# Substitutions in a minibinder against a RelE/ParE family toxin

The target is a type II toxin-antitoxin system RelE/ParE family toxin from Paenibacillus.

Target sequence: MAEIIFYYTVKGNSEVDDFLQLLDDKAVCGDMKAEKHLEDIDYTFQRVEDGMPHSRPLRGGLYELRPGRLRILYFRWQGKLVLLTVFQKSTQ

Starting binder sequence: DSEFFDAAMKKAGGDYDKMLDLIAKLIEVFAKIMAEMKKTGEAERKGLTPAEAINLGLQRALEIVLSQ

The two are predicted to dock like this:
Amino acid sequence: MAEIIFYYTVKGNSEVDDFLQLLDDKAVCGDMKAEKHLEDIDYTFQRVEDGMPHSRPLRGGLYELRPGRLRILYFRWQGKLVLLTVFQKSTQ
Amino acid sequence: DSEFFDAAMKKAGGDYDKMLDLIAKLIEVFAKIMAEMKKTGEAERKGLTPAEAINLGLQRALEIVLSQ
């Protein structure tokens, strides 16, 4: 099983962790979109921690998780998954 | 919007593929920084956990990549 680690800035902020907290706060308030995002993320995290295929290689050791319309960029280091950032894929 | 994503995309001039290239470069620089950190024993001297050492290396790598 792979361990998930969040990247934290010098100020102690993690973009991924902060985004998860934001989704949780919204879901508690009944935001159905946030609830769906959390479900997609939880499923994706469980699969990747179990070593199951649920990510896409991009380049140079960079991978992406694709929970729904969200993208989480990460790389692997010493048996860990280091999550760098999360964003919603733009639709034009 | 995230601080890391926004900074990387700004450095890339709004080009997603270039942003991904910058992040791939970040991973390369990170690996070199971690190798140097291991060689000098810095994590041991500072009492860093593995997660703390990884984060320190990433912070340093990001500074280098964004400054270029």

The structures and binding changes described here are computed predictions, not measurements.

## P50→Q

Q: Does P50→Q make the binder bind the target better?

A: No, predicted binding stays about the same. Proline in the binder's fourth helix only grazes target K80, whereas glutamine rests against it and forms a hydrogen bond. Binder S2 meanwhile loses its hydrogen bonds to target E15 and T85. The starting design stays.

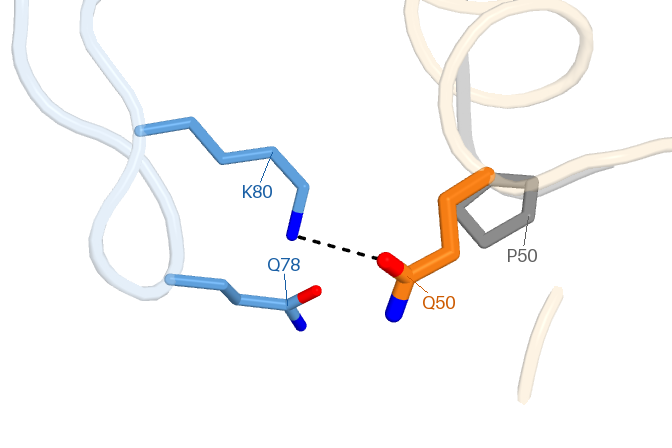
P50→Q, with the old side chain in gray, the new one in orange, and target Q78 and K80 in blue. Each close-up shows one of several predicted models, with close polar atoms joined by dashes; a bond that most other predictions lack is treated as absent in the text.

## F5→R

Q: How does F5→R affect recognition of the target?

A: Predicted recognition improves, making this the best design so far. In the first helix, both residues lie against target T85 and F87 and hydrogen-bond to E15 through their backbone, so the contacts leave the gain unexplained. Arginine's positive charge may suit the acidic E15 nearby.

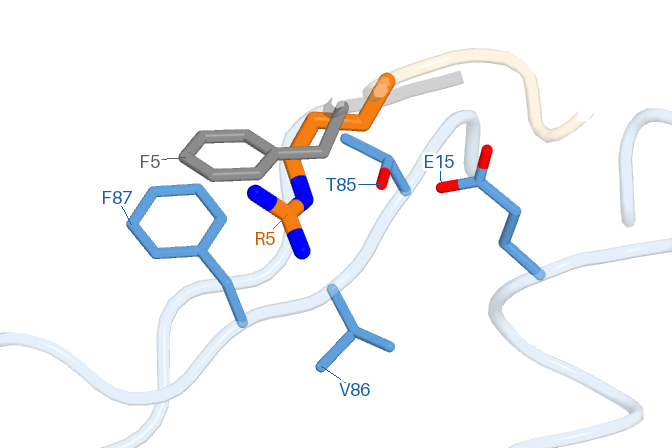
F5→R beside target E15, T85, V86 and F87.

## F30→K/L58→K

Q: Is F30→K/L58→K likely to strengthen binding?

A: No, predicted binding is far weaker, and the pair is dropped. Binder F30 sits against target F75 and W77, and binder L58 against target Y7 and F75. With the lysines, the binder cannot be placed reliably. Burying charge on this aromatic surface is probably costly, though neither substitution is tested alone.

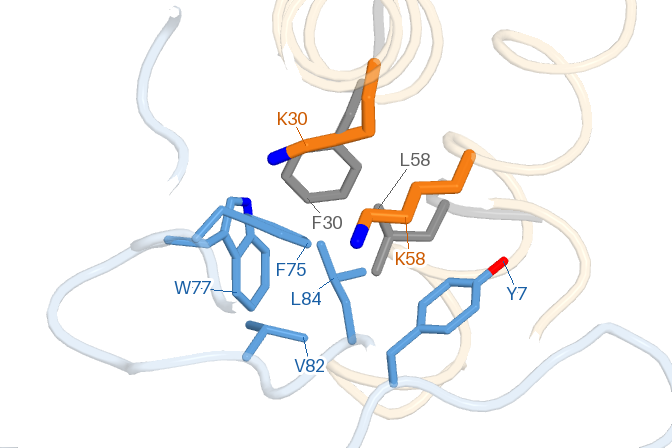
F30→K/L58→K with target Y7, F75, W77, V82 and L84.

## D17→E

Q: Does D17→E give tighter binding?

A: No, modelled binding is about the same, so D17 stays. Either acid in the second helix makes a salt bridge and a backbone hydrogen bond to target R59, suggesting that extra length adds little.

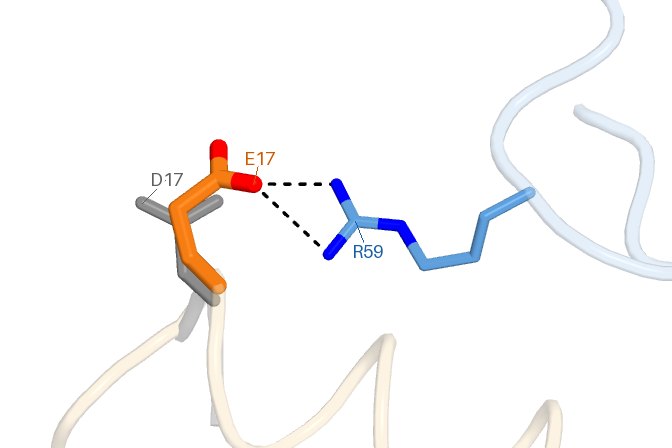
D17→E beside target R59.

## L58→I

Q: What does the binder substitution L58→I do to recognition?

A: Recognition is predicted to improve, and I58 joins R5 in the best design so far. Isoleucine keeps leucine's contacts with target Y7 and F75 and adds L84, while binder I54, a turn away in the fourth helix, reaches target I5. Branching nearer the backbone may fit this hydrophobic patch better.

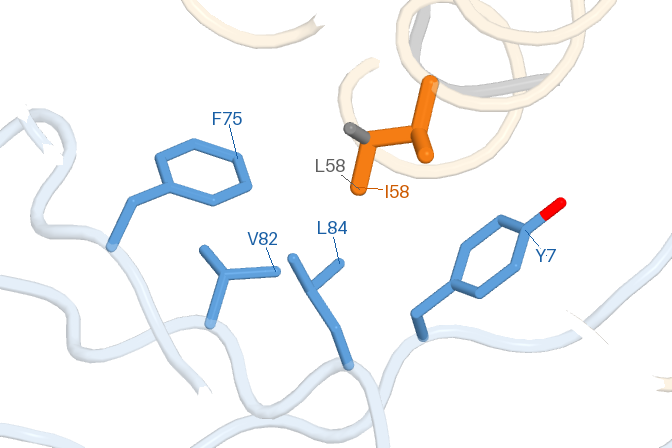
L58→I among target Y7, F75, V82 and L84.

## F4→I/D21→Q

Q: Is F4→I/D21→Q likely to tighten binding?

A: No, it is predicted to weaken it, and neither is kept. In the first helix, isoleucine retains phenylalanine's packing with target Y7 and L84 but loses T85 and the backbone hydrogen bond to E15. In the second, neutral glutamine touches target R59 without aspartate's salt bridge. Either loss could matter.

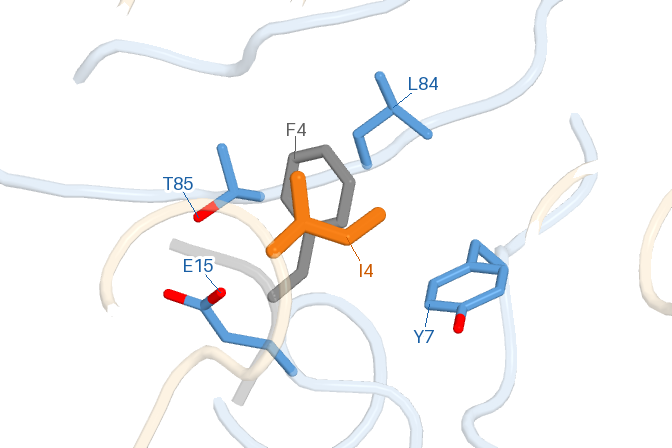
F4→I with target Y7, E15, L84 and T85.

## I27→S/I54→F

Q: Does the binder hold the target better with I27→S/I54→F?

A: No, predicted binding falls sharply, so both isoleucines stay. Binder I27 touches target G61, L62 and F75 from the second helix, while serine reaches only F75. Phenylalanine at 54 keeps target I5, W77 and V82 but loses K80. A gap at 27, crowding at 54, or both may be responsible.

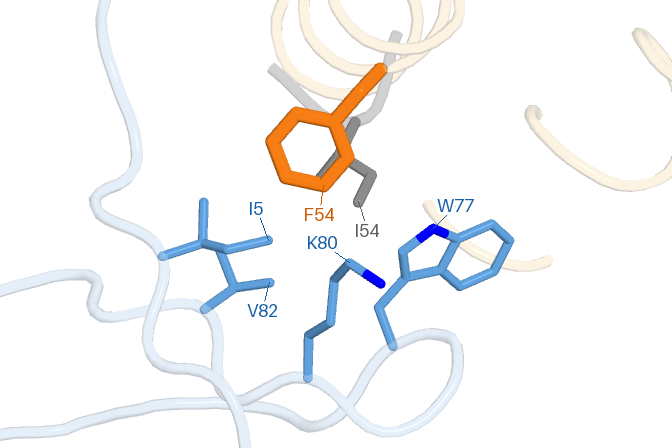
I54→F with target I5, W77, K80 and V82.

## I27→V

Q: How does recognition respond to I27→V?

A: Predicted recognition suffers, and I27 remains. Valine, one carbon smaller, still meets target G61 and F75 but misses L62, and binder A31 loses target W77. Serine also misses L62, which suggests this position needs isoleucine's reach.

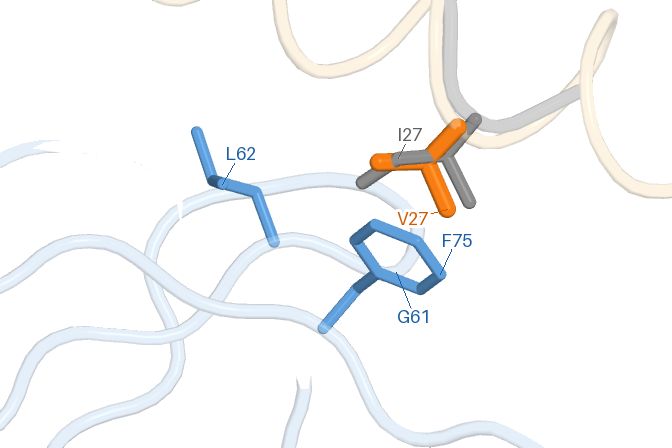
I27→V beside target G61, L62 and F75.

## R5→F/I23→L

Q: Is stronger binding likely with R5→F/I23→L?

A: No, modelled binding is much weaker, and the pair is set aside. In the best design so far, R5 hydrogen-bonds to target T85; phenylalanine keeps the packing but lacks that bond. Either residue at 23, in the second helix, touches target L62. The earlier gain from F5→R implicates the reversal, though leucine may contribute.

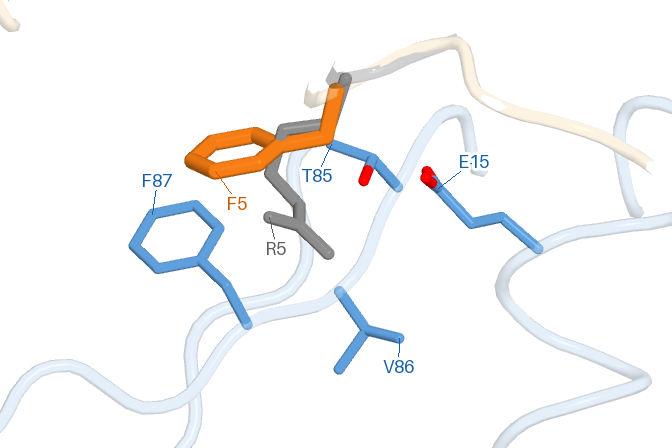
R5→F near target E15, T85, V86 and F87.

## R5→H/D21→I

Q: Does R5→H/D21→I improve binding?

A: No, predicted binding is worse, so neither carries forward. Histidine lies against target T85 and F87 without arginine's hydrogen bond to T85. Isoleucine touches target R59 but cannot pair with its charge, and binder D17 loses its own salt bridge there too. The two substitutions' effects cannot be separated.

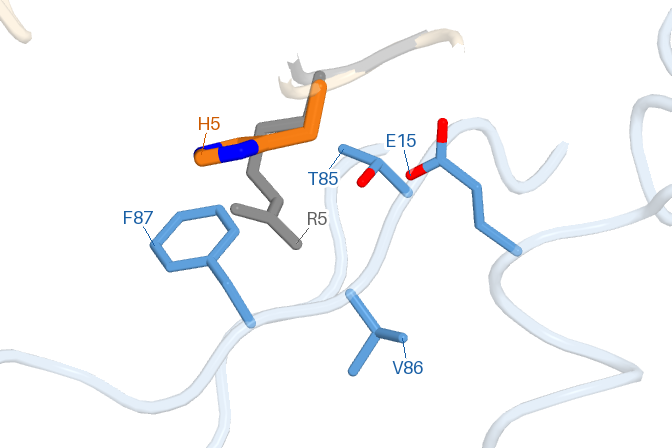
R5→H near target E15, T85, V86 and F87.

## Q59→I

Q: What is the effect of Q59→I on recognition?

A: Predicted recognition looks essentially the same, and the substitution is not kept. Isoleucine in the fourth helix preserves contact with target Y7 and V10 but gives up glutamine's hydrogen bond to the Y8 backbone. Hydrophobic packing may compensate.

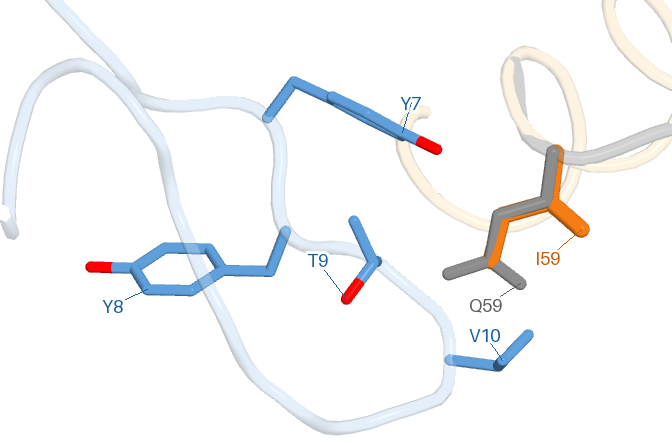
Q59→I alongside target Y7, Y8, T9 and V10.

## F4→N/F30→I

Q: Is F4→N/F30→I likely to strengthen binding?

A: No, it is predicted to weaken it greatly, and both phenylalanines stay. Asparagine makes no lasting contact where F4 meets target Y7, L84 and T85, and neighboring binder R5 loses its hydrogen bonds to target E15 and T85. Isoleucine at 30 keeps target F75 but loses W77. Removing either ring could explain the drop.

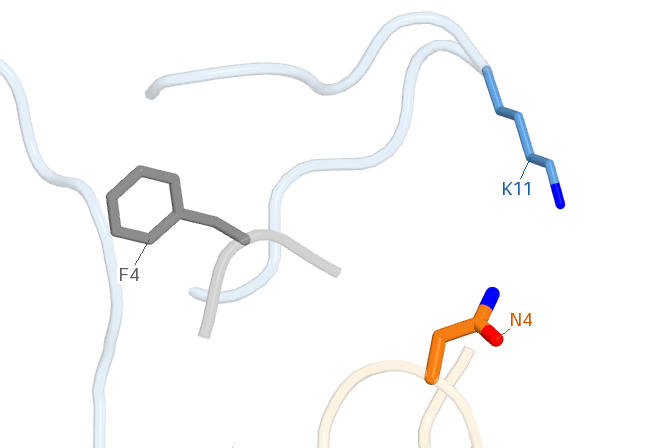
F4→N near target K11, with the old binder overlaid on the new pose.

## F4→Y

Q: Does F4→Y make the binder bind better?

A: No, computed binding is far worse, so F4 stays. Tyrosine adds just a hydroxyl, yet it loses target Y7, L84 and T85 and only brushes E15. Binder R5 also loses target T85. The site probably cannot accommodate a polar group at the ring's tip.

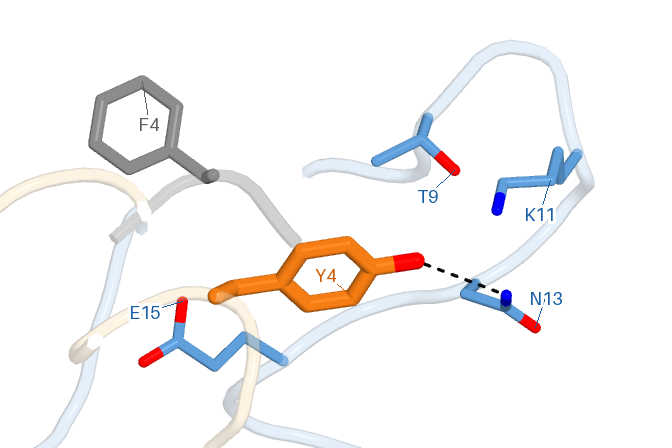
F4→Y near target T9, K11, N13 and E15, with the old binder overlaid on the new pose.

## N55→M

Q: How does N55→M affect recognition?

A: Modelled recognition is essentially unchanged, and N55 stays. Methionine in the fourth helix adds target F6 to the contacts with Y7 and Y8, but binder positions 55 and 59 both lose their hydrogen bonds to the Y8 backbone. The changes may cancel out.

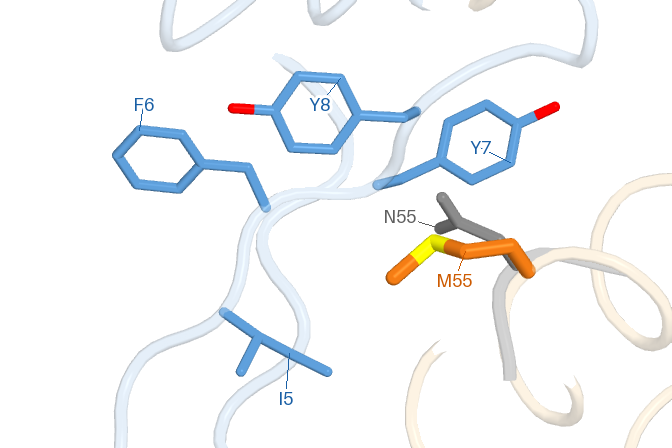
N55→M alongside target I5, F6, Y7 and Y8.

## F4→M

Q: Is F4→M likely to tighten binding?

A: No, weaker binding is predicted, and F4 is retained. Methionine keeps the contact with target L84 and the backbone hydrogen bond to E15 but loses Y7 and T85. A flexible hydrophobic chain seems to fill this site less well than a flat phenyl ring.

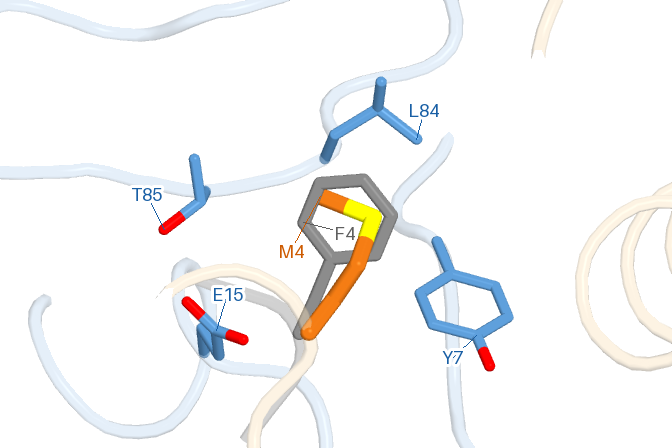
F4→M with target Y7, E15, L84 and T85.

## A8→M/Q59→N

Q: Does A8→M/Q59→N give tighter binding?

A: Yes, predicted binding goes up, and both enter the best design so far. Asparagine keeps glutamine's contacts, adds a hydrogen bond to target Y7 and touches T9, although binder I58 loses target L84. The shorter amide may fit this target loop better. Neither residue at 8 holds a target contact, but methionine could help indirectly through the first helix, so the credit belongs to the pair.

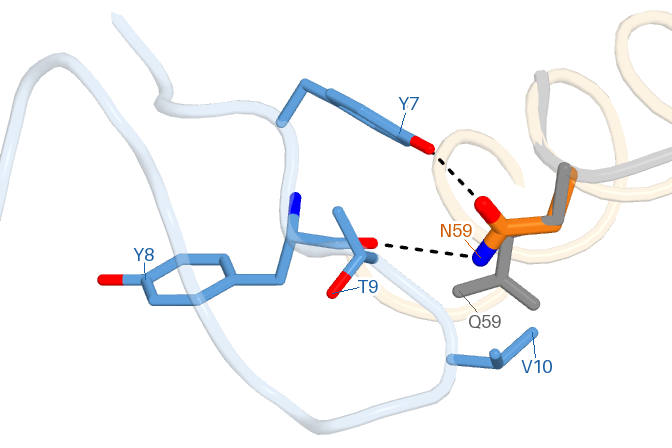
Q59→N alongside target Y7, Y8, T9 and V10.

## F4→D/M34→I

Q: What does F4→D/M34→I do to recognition?

A: Predicted recognition suffers badly, and the pair is dropped. Aspartate hydrogen-bonds to target Y7 but loses phenylalanine's contacts with L84, T85 and E15. Either residue at 34, in the second helix, touches target W77. Charge in the hydrophobic site at 4 is the likelier cause, though it is not isolated.

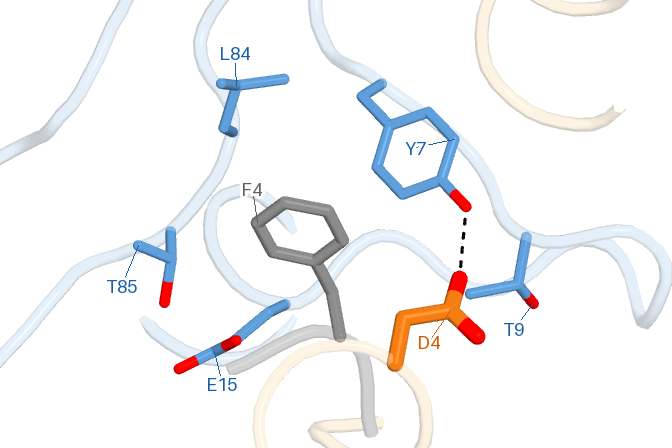
F4→D with target Y7, T9, E15, L84 and T85.

## The resulting design

The best design overall carries F5→R/A8→M/L58→I/Q59→N. Its interface is confidently modelled, and it is predicted to bind far better than the start.

Final sequence: DSEFRDAMMKKAGGDYDKMLDLIAKLIEVFAKIMAEMKKTGEAERKGLTPAEAINLGINRALEIVLSQ

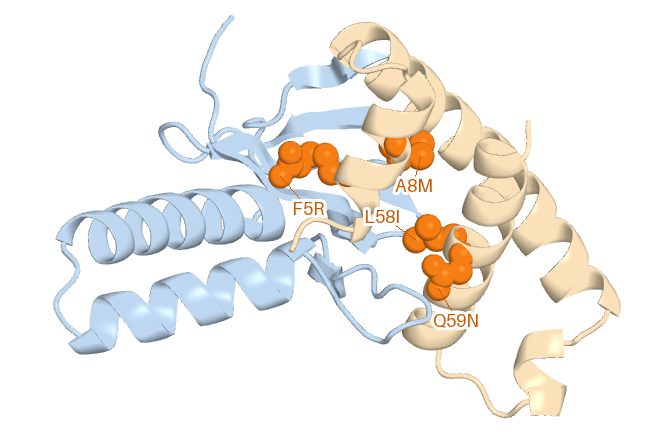
The final complex, with the target in pale blue, the binder in pale orange, and side chains that differ from the start as orange spheres.

## What this target wants from a binder

The predictions favor closely fitted hydrophobic side chains against the target's strands. Binder position 4 prefers phenylalanine against target Y7, L84 and T85, with even methionine and tyrosine faring worse. Isoleucine is favored over valine at 27, where it reaches target L62, and over leucine at 58, beside target Y7 and F75. Binder F30, M34 and I54 cover target W77, though none is varied alone.

Around this core, the predictions favor arginine at 5, near target E15 and T85, and designs that keep acids at 17 and 21 facing target R59. Amides at 55 and 59 hydrogen-bond to the target's Y8 backbone, but methionine at 55 or isoleucine at 59 is tolerated. Asparagine at 59 is favored together with methionine at 8.

The predictions argue against putting charged or polar groups into the hydrophobic core, shortening the side chains that fill it, or giving up the salt bridges to target R59.